Student: A tryptophan, the bulkiest of side chains, sits in a loop beside the strands of our target, a barstar (barnase inhibitor) domain-containing protein from Bacteroidota.

The target sequence is: MWSDSLYYLNIFHDEELSVHHNTTELIDFLKTIPELKQTGNFTFSNSSQFSIAIDLILLYTRHLNSWNDNDTDQSKTNLIAIVCTKDNLENFERLKRIFIKIAAFVNWKLEDEHTDDGIENYIIWSPG

The starting nanobody is: EVQLVESGGGLVQAGGSLRLSCVASGISSLGATVAWYRQPPGNERDWVATIFRDLTIYADSVKGRFTVSRDNAKNTLYLQMNSLEPEDTATYYCWDLAHQIWGQGTLVTVSS

Backbone model:
Amino acid sequence: MWSDSLYYLNIFHDEELSVHHNTTELIDFLKTIPELKQTGNFTFSNSSQFSIAIDLILLYTRHLNSWNDNDTDQSKTNLIAIVCTKDNLENFERLKRIFIKIAAFVNWKLEDEHTDDGIENYIIWSPG
Amino acid sequence: EVQLVESGGGLVQAGGSLRLSCVASGISSLGATVAWYRQPPGNERDWVATIFRDLTIYADSVKGRFTVSRDNAKNTLYLQMNSLEPEDTATYYCWDLAHQIWGQGTLVTVSS
Repeated sequence: MWSDSLYYLNIFHDEELSVHHNTTELIDFLKTIPELKQTGNFTFSNSSQFSIAIDLILLYTRHLNSWNDNDTDQSKTNLIAIVCTKDNLENFERLKRIFIKIAAFVNWKLEDEHTDDGIENYIIWSPG
Repeated sequence: EVQLVESGGGLVQAGGSLRLSCVASGISSLGATVAWYRQPPGNERDWVATIFRDLTIYADSVKGRFTVSRDNAKNTLYLQMNSLEPEDTATYYCWDLAHQIWGQGTLVTVSS
């Protein structure tokens, strides 16, 4: 379910979620991002120094847009799911820079589930 | 103005059950990410459970005993607590990521 006030973004390799990354290595990388702070075993939020609300979760699942309880795994991650607040274009560009850095680290694409213009599953960025 | 109000706390015997509610007002809907935390007397606030979009995740200490859910029609987040133990005694808070707000808390006391 999409909100008019939130972006729903995903970082993944392919629609089949066929490629995974080591979860511990990914967590270690995310801890280096100053705009993020770890909040749970598989979750990160915006740090106190970054005013745009972000929540991010590391998942291991078979379904890109349909999740169940216990879709987390200590060793394997094939989906990075993100919710963040909408504000203005300048702030969205700041958000994209953060998330493209993560997508580049795992060599996966960054997708917007539903753009402001109504485009479904729009690829914001993909590795070269 | 946006507010989260927790309710349903009280005194309960060990082994008992309790259902907490968190009602949002001043907004049309709770955010995609909402959570329960608790603060035991004299201790720091601990994470309990999160709903992230449609995924529910739990702290190890409550798995199998607690169930988090939401009712979008009522703009309400719930925490069903079963098999309560004295160690579950705490003030329970709800949190909404999108609005970056906490509720004021509801006290749960579990007696032996």

Numbering runs sequentially along each chain, without an antibody scheme. How are replacements in the nanobody judged?

Tutor: Each step is compared with the working design, the best so far. All structures and effects come from computed predictions of the interface, and none is measured. The starting nanobody has no reliable pose on the target.

Student: What happens with Phe52Tyr in CDR2 and Gln100His in CDR3?

Tutor: The pair is predicted to impair binding. The nanobody lacks a trustworthy placement before and after, so contacts cannot explain the loss, and we keep the starting design.

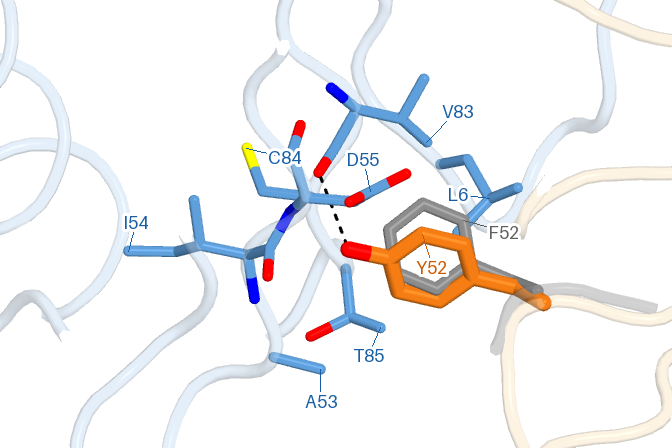
Phe52Tyr near target Ala53, Asp55 and Val83, with the old binder laid onto the new pose, the old side chain gray, the new one orange and target residues blue. Only one of the repeated predictions is pictured each time, with dashes for its possible hydrogen bonds; only those that persist from model to model count as bonds in the text.

Student: And Asp54Trp, in CDR2?

Tutor: That is expected to be a weaker binder. A small acid becomes a large aromatic, but the pose remains uncertain and offers no explanation.

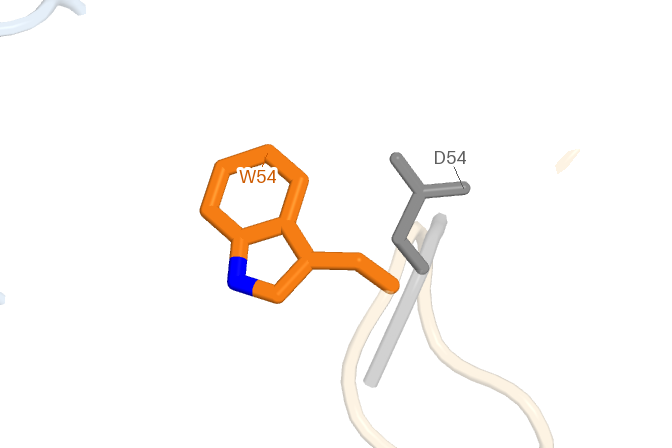
Asp54Trp, with the old binder laid onto the new pose and no target residue close enough to draw.

Student: What about Phe52Arg together with Ala98Pro in CDR3?

Tutor: Binding is predicted to be impaired. One replacement adds charge and the other restricts the backbone, but without a dependable pose I cannot say which matters. The starting design stays.

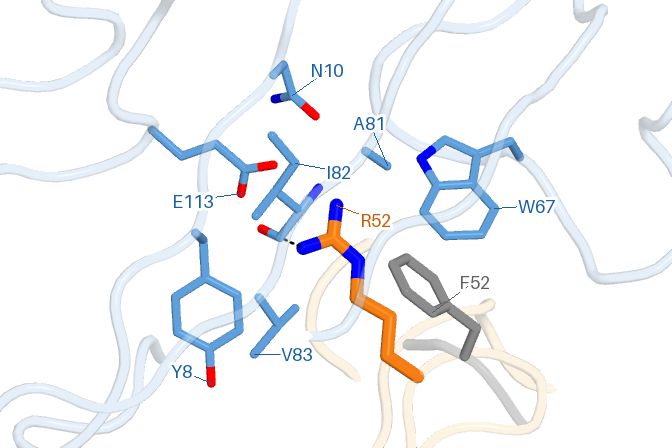
Phe52Arg with target Tyr8, Trp67, Val83 and Glu113.

Student: How does Thr33Ser in CDR1 fare alongside Gln100Met?

Tutor: This step is predicted to improve binding greatly, and it becomes the working design. A credible pose now appears, in which binder Ser33 hydrogen-bonds to target Asp55 and binder Met100 rests against target Ala53 and Thr85.

Student: Which replacement is responsible?

Tutor: They arrive together, so neither can take the credit. Serine keeps threonine's hydroxyl while shedding a methyl group, which may ease its approach to the carboxylate. Methionine exchanges a polar amide for a flexible, nonpolar chain, plausibly a better partner for the methyl groups of alanine and threonine.

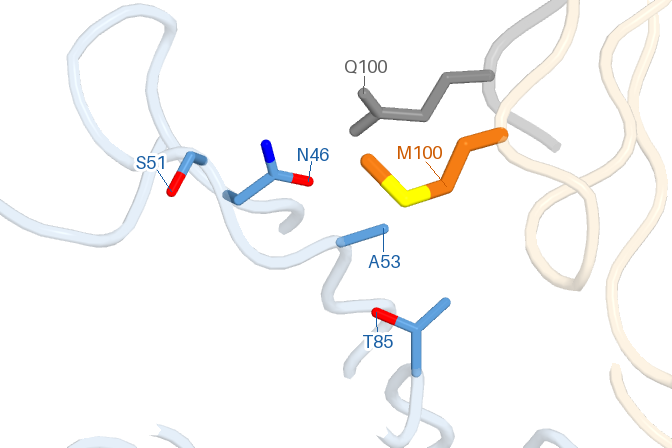
Gln100Met with target Asn46, Ser51, Ala53 and Thr85.

Student: What does Tyr58Lys do in CDR2?

Tutor: It is predicted to impair binding, so Tyr58 stays. The tyrosine only grazes target Asp69, and lysine makes no lasting contact despite its complementary charge. Binder Arg53 also loses a hydrogen bond to the backbone of target Leu9, and binder Asp54 leaves target Ser66. The tyrosine may help position the loop.

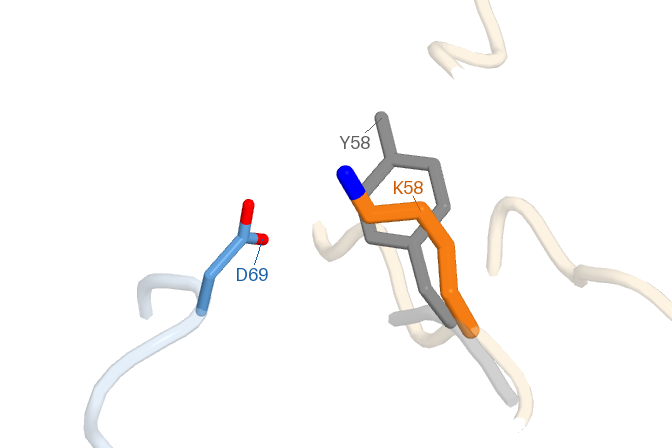
Tyr58Lys with target Asp69.

Student: Suppose we combine Leu55Tyr and Tyr58Asn, both in CDR2.

Tutor: Expect a much weaker binder. Binder Leu55 lies against target Ile57, Asn68 and Trp67, the loop tryptophan, and after these replacements the pose becomes unreliable. Tyrosine might crowd that spot, or losing the ring at 58 might unsettle the loop. This step cannot separate the two.

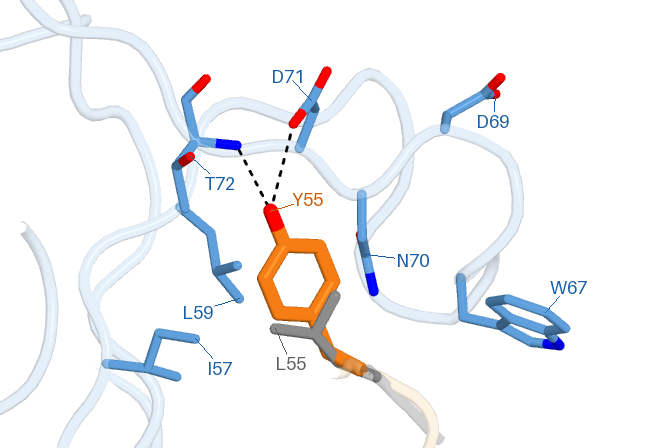
Leu55Tyr with target Ile57, Leu59, Trp67 and Asp69.

Student: And Leu97Asp, in CDR3?

Tutor: It is predicted to impair binding severely. Binder Leu97 covers target Ala53, Ile54, Asp55 and Cys84, whereas the aspartate variant has no convincing pose. Burying a carboxylate on a largely nonpolar patch, beside another acid, is probably costly. We keep leucine.

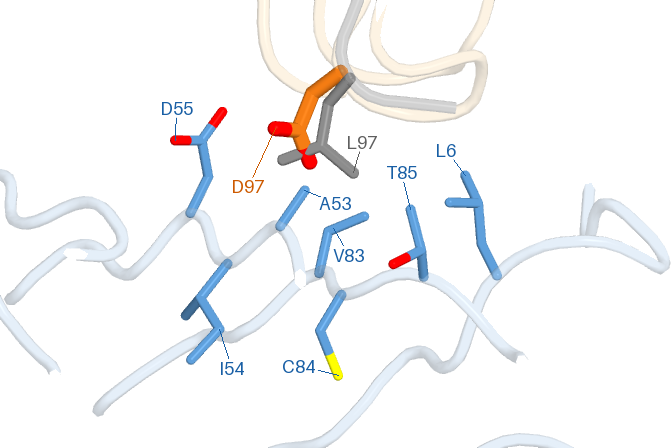
Leu97Asp laid onto the earlier design's pose, with target Ala53, Ile54, Asp55 and Cys84.

Student: What comes of Ala32Pro in CDR1?

Tutor: A much stronger binder is expected, and Pro32 joins the working design. Alanine touches target Tyr8, while proline reaches both Tyr8 and Leu6. Its ring supplies more nonpolar surface and may stiffen the loop in a useful shape. The gain comes even though binder Arg53 loses its hydrogen bonds to the backbone of target Leu9 and Ile82.

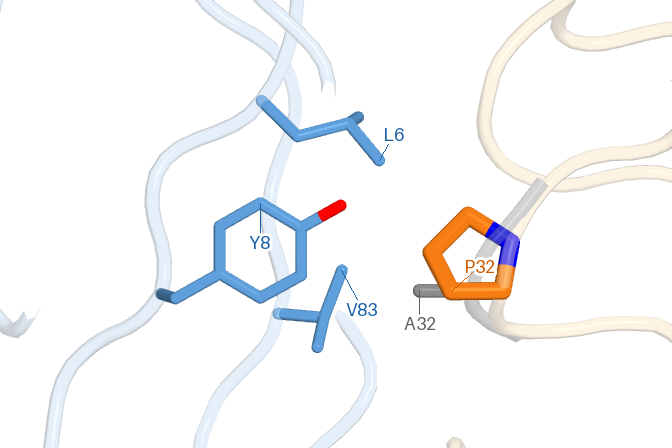
Ala32Pro with target Leu6, Tyr8 and Val83.

Student: How about Ser28Thr, also in CDR1?

Tutor: Predicted binding is essentially unchanged. Neither side chain makes steady contact with the target, so the extra methyl has no evident partner. The working design keeps Ser28 after this step.

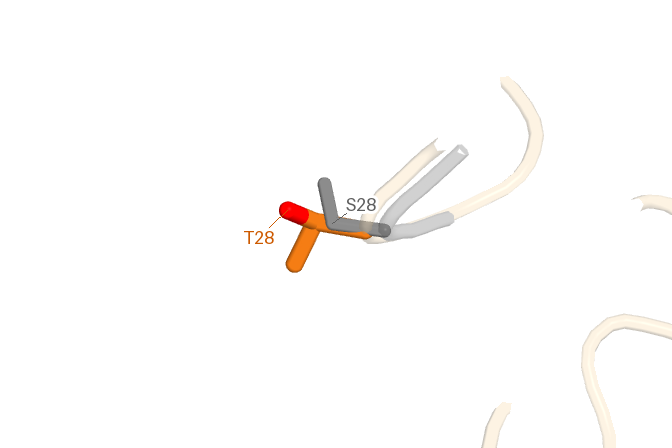
Ser28Thr, with no target residue close enough to draw.

Student: What about Phe52Thr?

Tutor: That is predicted to impair binding sharply. In the working design, binder Phe52 nestles among target Asp55, Ile57, Trp67, Ala81, Ile82 and Val83. With threonine, no reliable pose remains. A short, polar side chain probably cannot cover this broad, mostly hydrophobic surface.

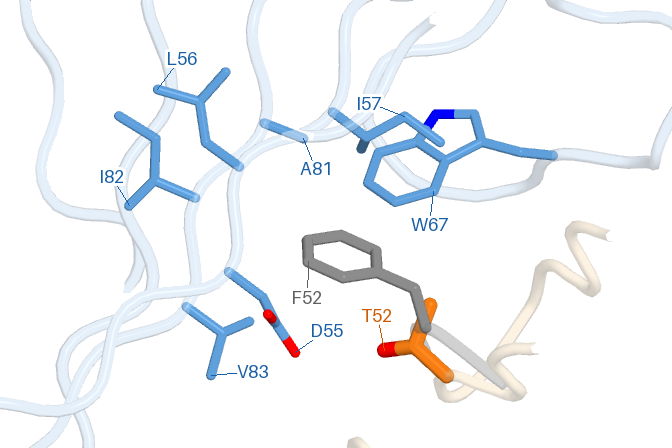
Phe52Thr laid onto the earlier design's pose, with target Ile57, Trp67, Ala81 and Val83.

Student: And Phe52Met combined with Leu55Lys?

Tutor: The pair is expected to give a far weaker binder. Met52 keeps most of phenylalanine's partners but misses target Trp67. Lys55 gives up target Ile57 and Asn68, lying instead against Ser66 and Trp67 and hydrogen-bonding to the backbone of Asn65.

Student: Does the rest of the interface shift?

Tutor: Yes. Binder Pro32 trades target Tyr8 for Ser3, and binder Ser33 loses its bond to target Asp55. Binder Arg53 leaves target Trp67 and regains its backbone bonds to Leu9 and Ile82. The added hydrogen bonds apparently do not compensate for the disturbed packing, and neither replacement is kept.

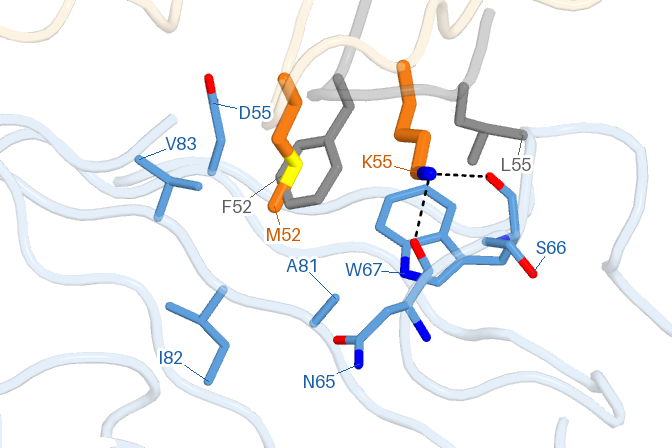
Phe52Met and Leu55Lys with target Asp55, Asn65, Ser66, Trp67 and Val83.

Student: What does Ile57Leu do in the nanobody's CDR2?

Tutor: It is predicted to improve binding, and we carry it forward. The old isoleucine touches target Thr43 and Ile57, while leucine here touches only target Ile57. Binder Asp54 also gains contact with target Trp67. Moving the side chain's branch away from the backbone may let the loop settle better, though the contacts alone do not explain the gain well.

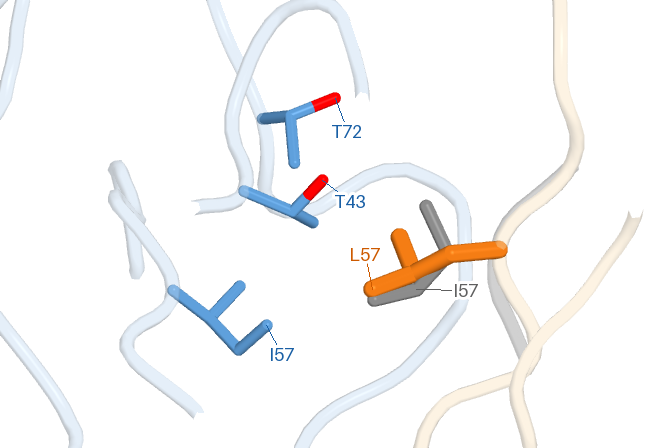
Ile57Leu with target Thr43, Ile57 and Thr72.

Student: What if Ser28Thr is paired with Asp54Gly?

Tutor: This is expected to be a stronger binder, so both enter the working design. Position 28 still has no steady contact. Glycine gives up the aspartate's contact with target Trp67, and the backbone of binder Thr56 loses a hydrogen bond to target Asp69.

Student: Why would losing contacts help?

Tutor: The contacts do not say. Ser28Thr alone makes little difference in an earlier design, which points toward glycine without proving it. Glycine may allow an easier turn in CDR2, or remove a charge that is awkward beside the tryptophan.

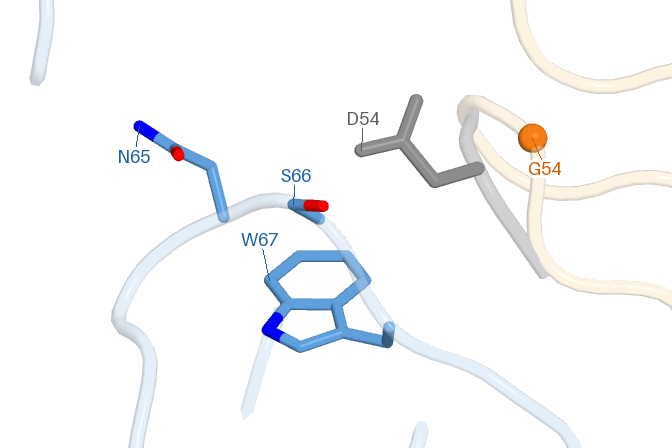
Asp54Gly with target Asn65, Ser66 and Trp67.

Student: How does Ser33Tyr fare?

Tutor: A large impairment of binding is predicted. Serine's hydrogen bond to target Asp55 gives way to an uncertain pose. Tyrosine also carries a hydroxyl, but at the end of a long ring that probably does not fit here. Ser33 stays.

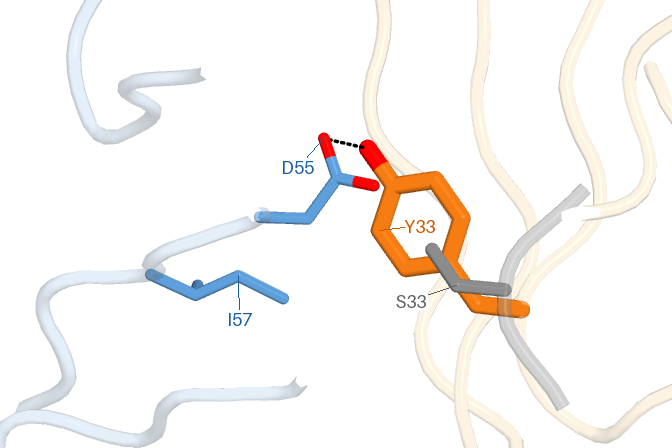
Ser33Tyr with target Asp55 and Ile57.

Student: And Leu97Val?

Tutor: It is expected to make a much weaker binder. Valine keeps target Ala53 but loses Ile54, Asp55 and Cys84. Binder Trp95 leans more on target Ala53, apparently without making up the difference. Valine is nonpolar but shorter, which suggests that reach matters as well as hydrophobicity.

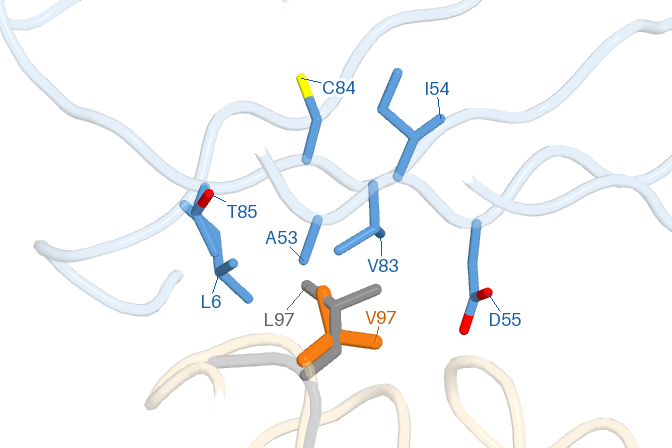
Leu97Val with target Ala53, Ile54, Asp55 and Cys84.

Student: What about Trp95Tyr and Leu97Met, both in CDR3?

Tutor: Together they are predicted to impair binding, and neither is kept. Trp95 only brushes target Ala53, and tyrosine has no steady contact. Met97 retains target Ala53 and Asp55 and adds Val83, but misses Ile54 and Cys84. Binder Met100 also slips off target Thr85. Methionine may have the reach without leucine's branched shape, although the smaller ring at 95 could contribute too.

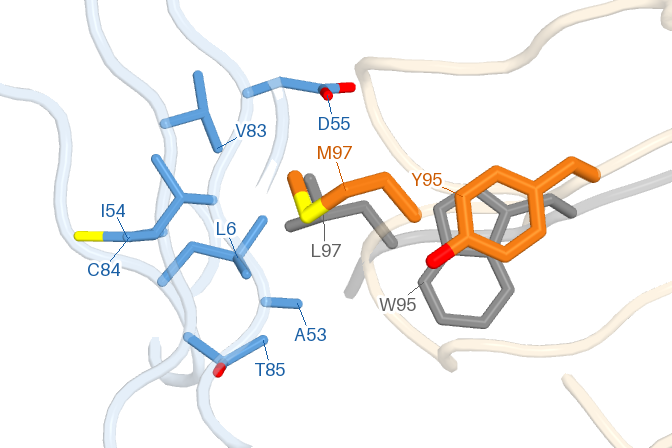
Leu97Met and Trp95Tyr with target Ala53, Asp55, Val83, Cys84 and Thr85.

Student: What does Phe52Met do by itself?

Tutor: It is predicted to impair binding greatly. Phenylalanine's contacts with the target, from Ile57 and Trp67 across to Val83, give way to an unreliable pose. So methionine can do harm without Lys55 beside it. A flexible nonpolar chain seems a poor substitute for the flat, rigid ring.

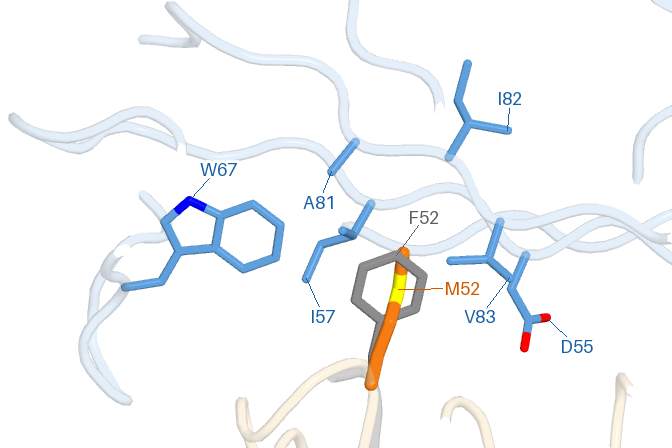
Phe52Met with target Asp55, Ile57, Trp67, Ala81, Ile82 and Val83.

Student: Which design comes out best overall?

Tutor: The one carrying Ser28Thr, Ala32Pro, Thr33Ser, Asp54Gly, Ile57Leu and Gln100Met. It is expected to be a far stronger binder than the start, and its interface is predicted with confidence.

Its sequence is: EVQLVESGGGLVQAGGSLRLSCVASGITSLGPSVAWYRQPPGNERDWVATIFRGLTLYADSVKGRFTVSRDNAKNTLYLQMNSLEPEDTATYYCWDLAHMIWGQGTLVTVSS

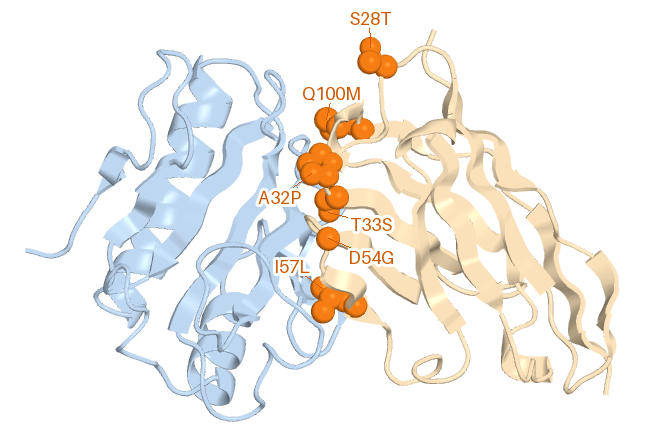
The whole final complex, with the target pale blue, the binder pale orange and the side chains that differ from the start as orange spheres.

Student: So what does this target want from a binder?

Tutor: The predictions favor closely fitted nonpolar side chains across its strands. Binder position 52 does best with phenylalanine, bridging the Ala81 to Val83 strand, Ile57 and Trp67 of the target. Position 97 does best with leucine, reaching target Ala53 to Asp55 and Cys84. Between these patches, a small hydroxyl at binder position 33 pairs with target Asp55.

Around that core, the predictions favor binder Pro32 against target Leu6 and Tyr8, and the best design has Met100 against target Ala53 and Thr85. Binder Leu55 meets target Trp67 and Asn68, while Leu57, in this complex, meets both target Thr43 and Ile57. Binder Arg53 lies along target Tyr8, Trp67 and Val83 and forms a salt bridge with Glu113. The framework takes part too, with Trp47 on target Thr39 and Gly40, and Asp60 hydrogen-bonded to target Asn41, though no step tests those.

Student: And what should a design avoid?

Tutor: The predictions disfavor giving up phenylalanine at 52, shortening or charging 97, adding bulk at 33, and swapping Tyr58 for lysine. They also argue against chasing extra contacts for their own sake, since designs here can shed hydrogen bonds and still be predicted to bind better when the nonpolar core stays in place.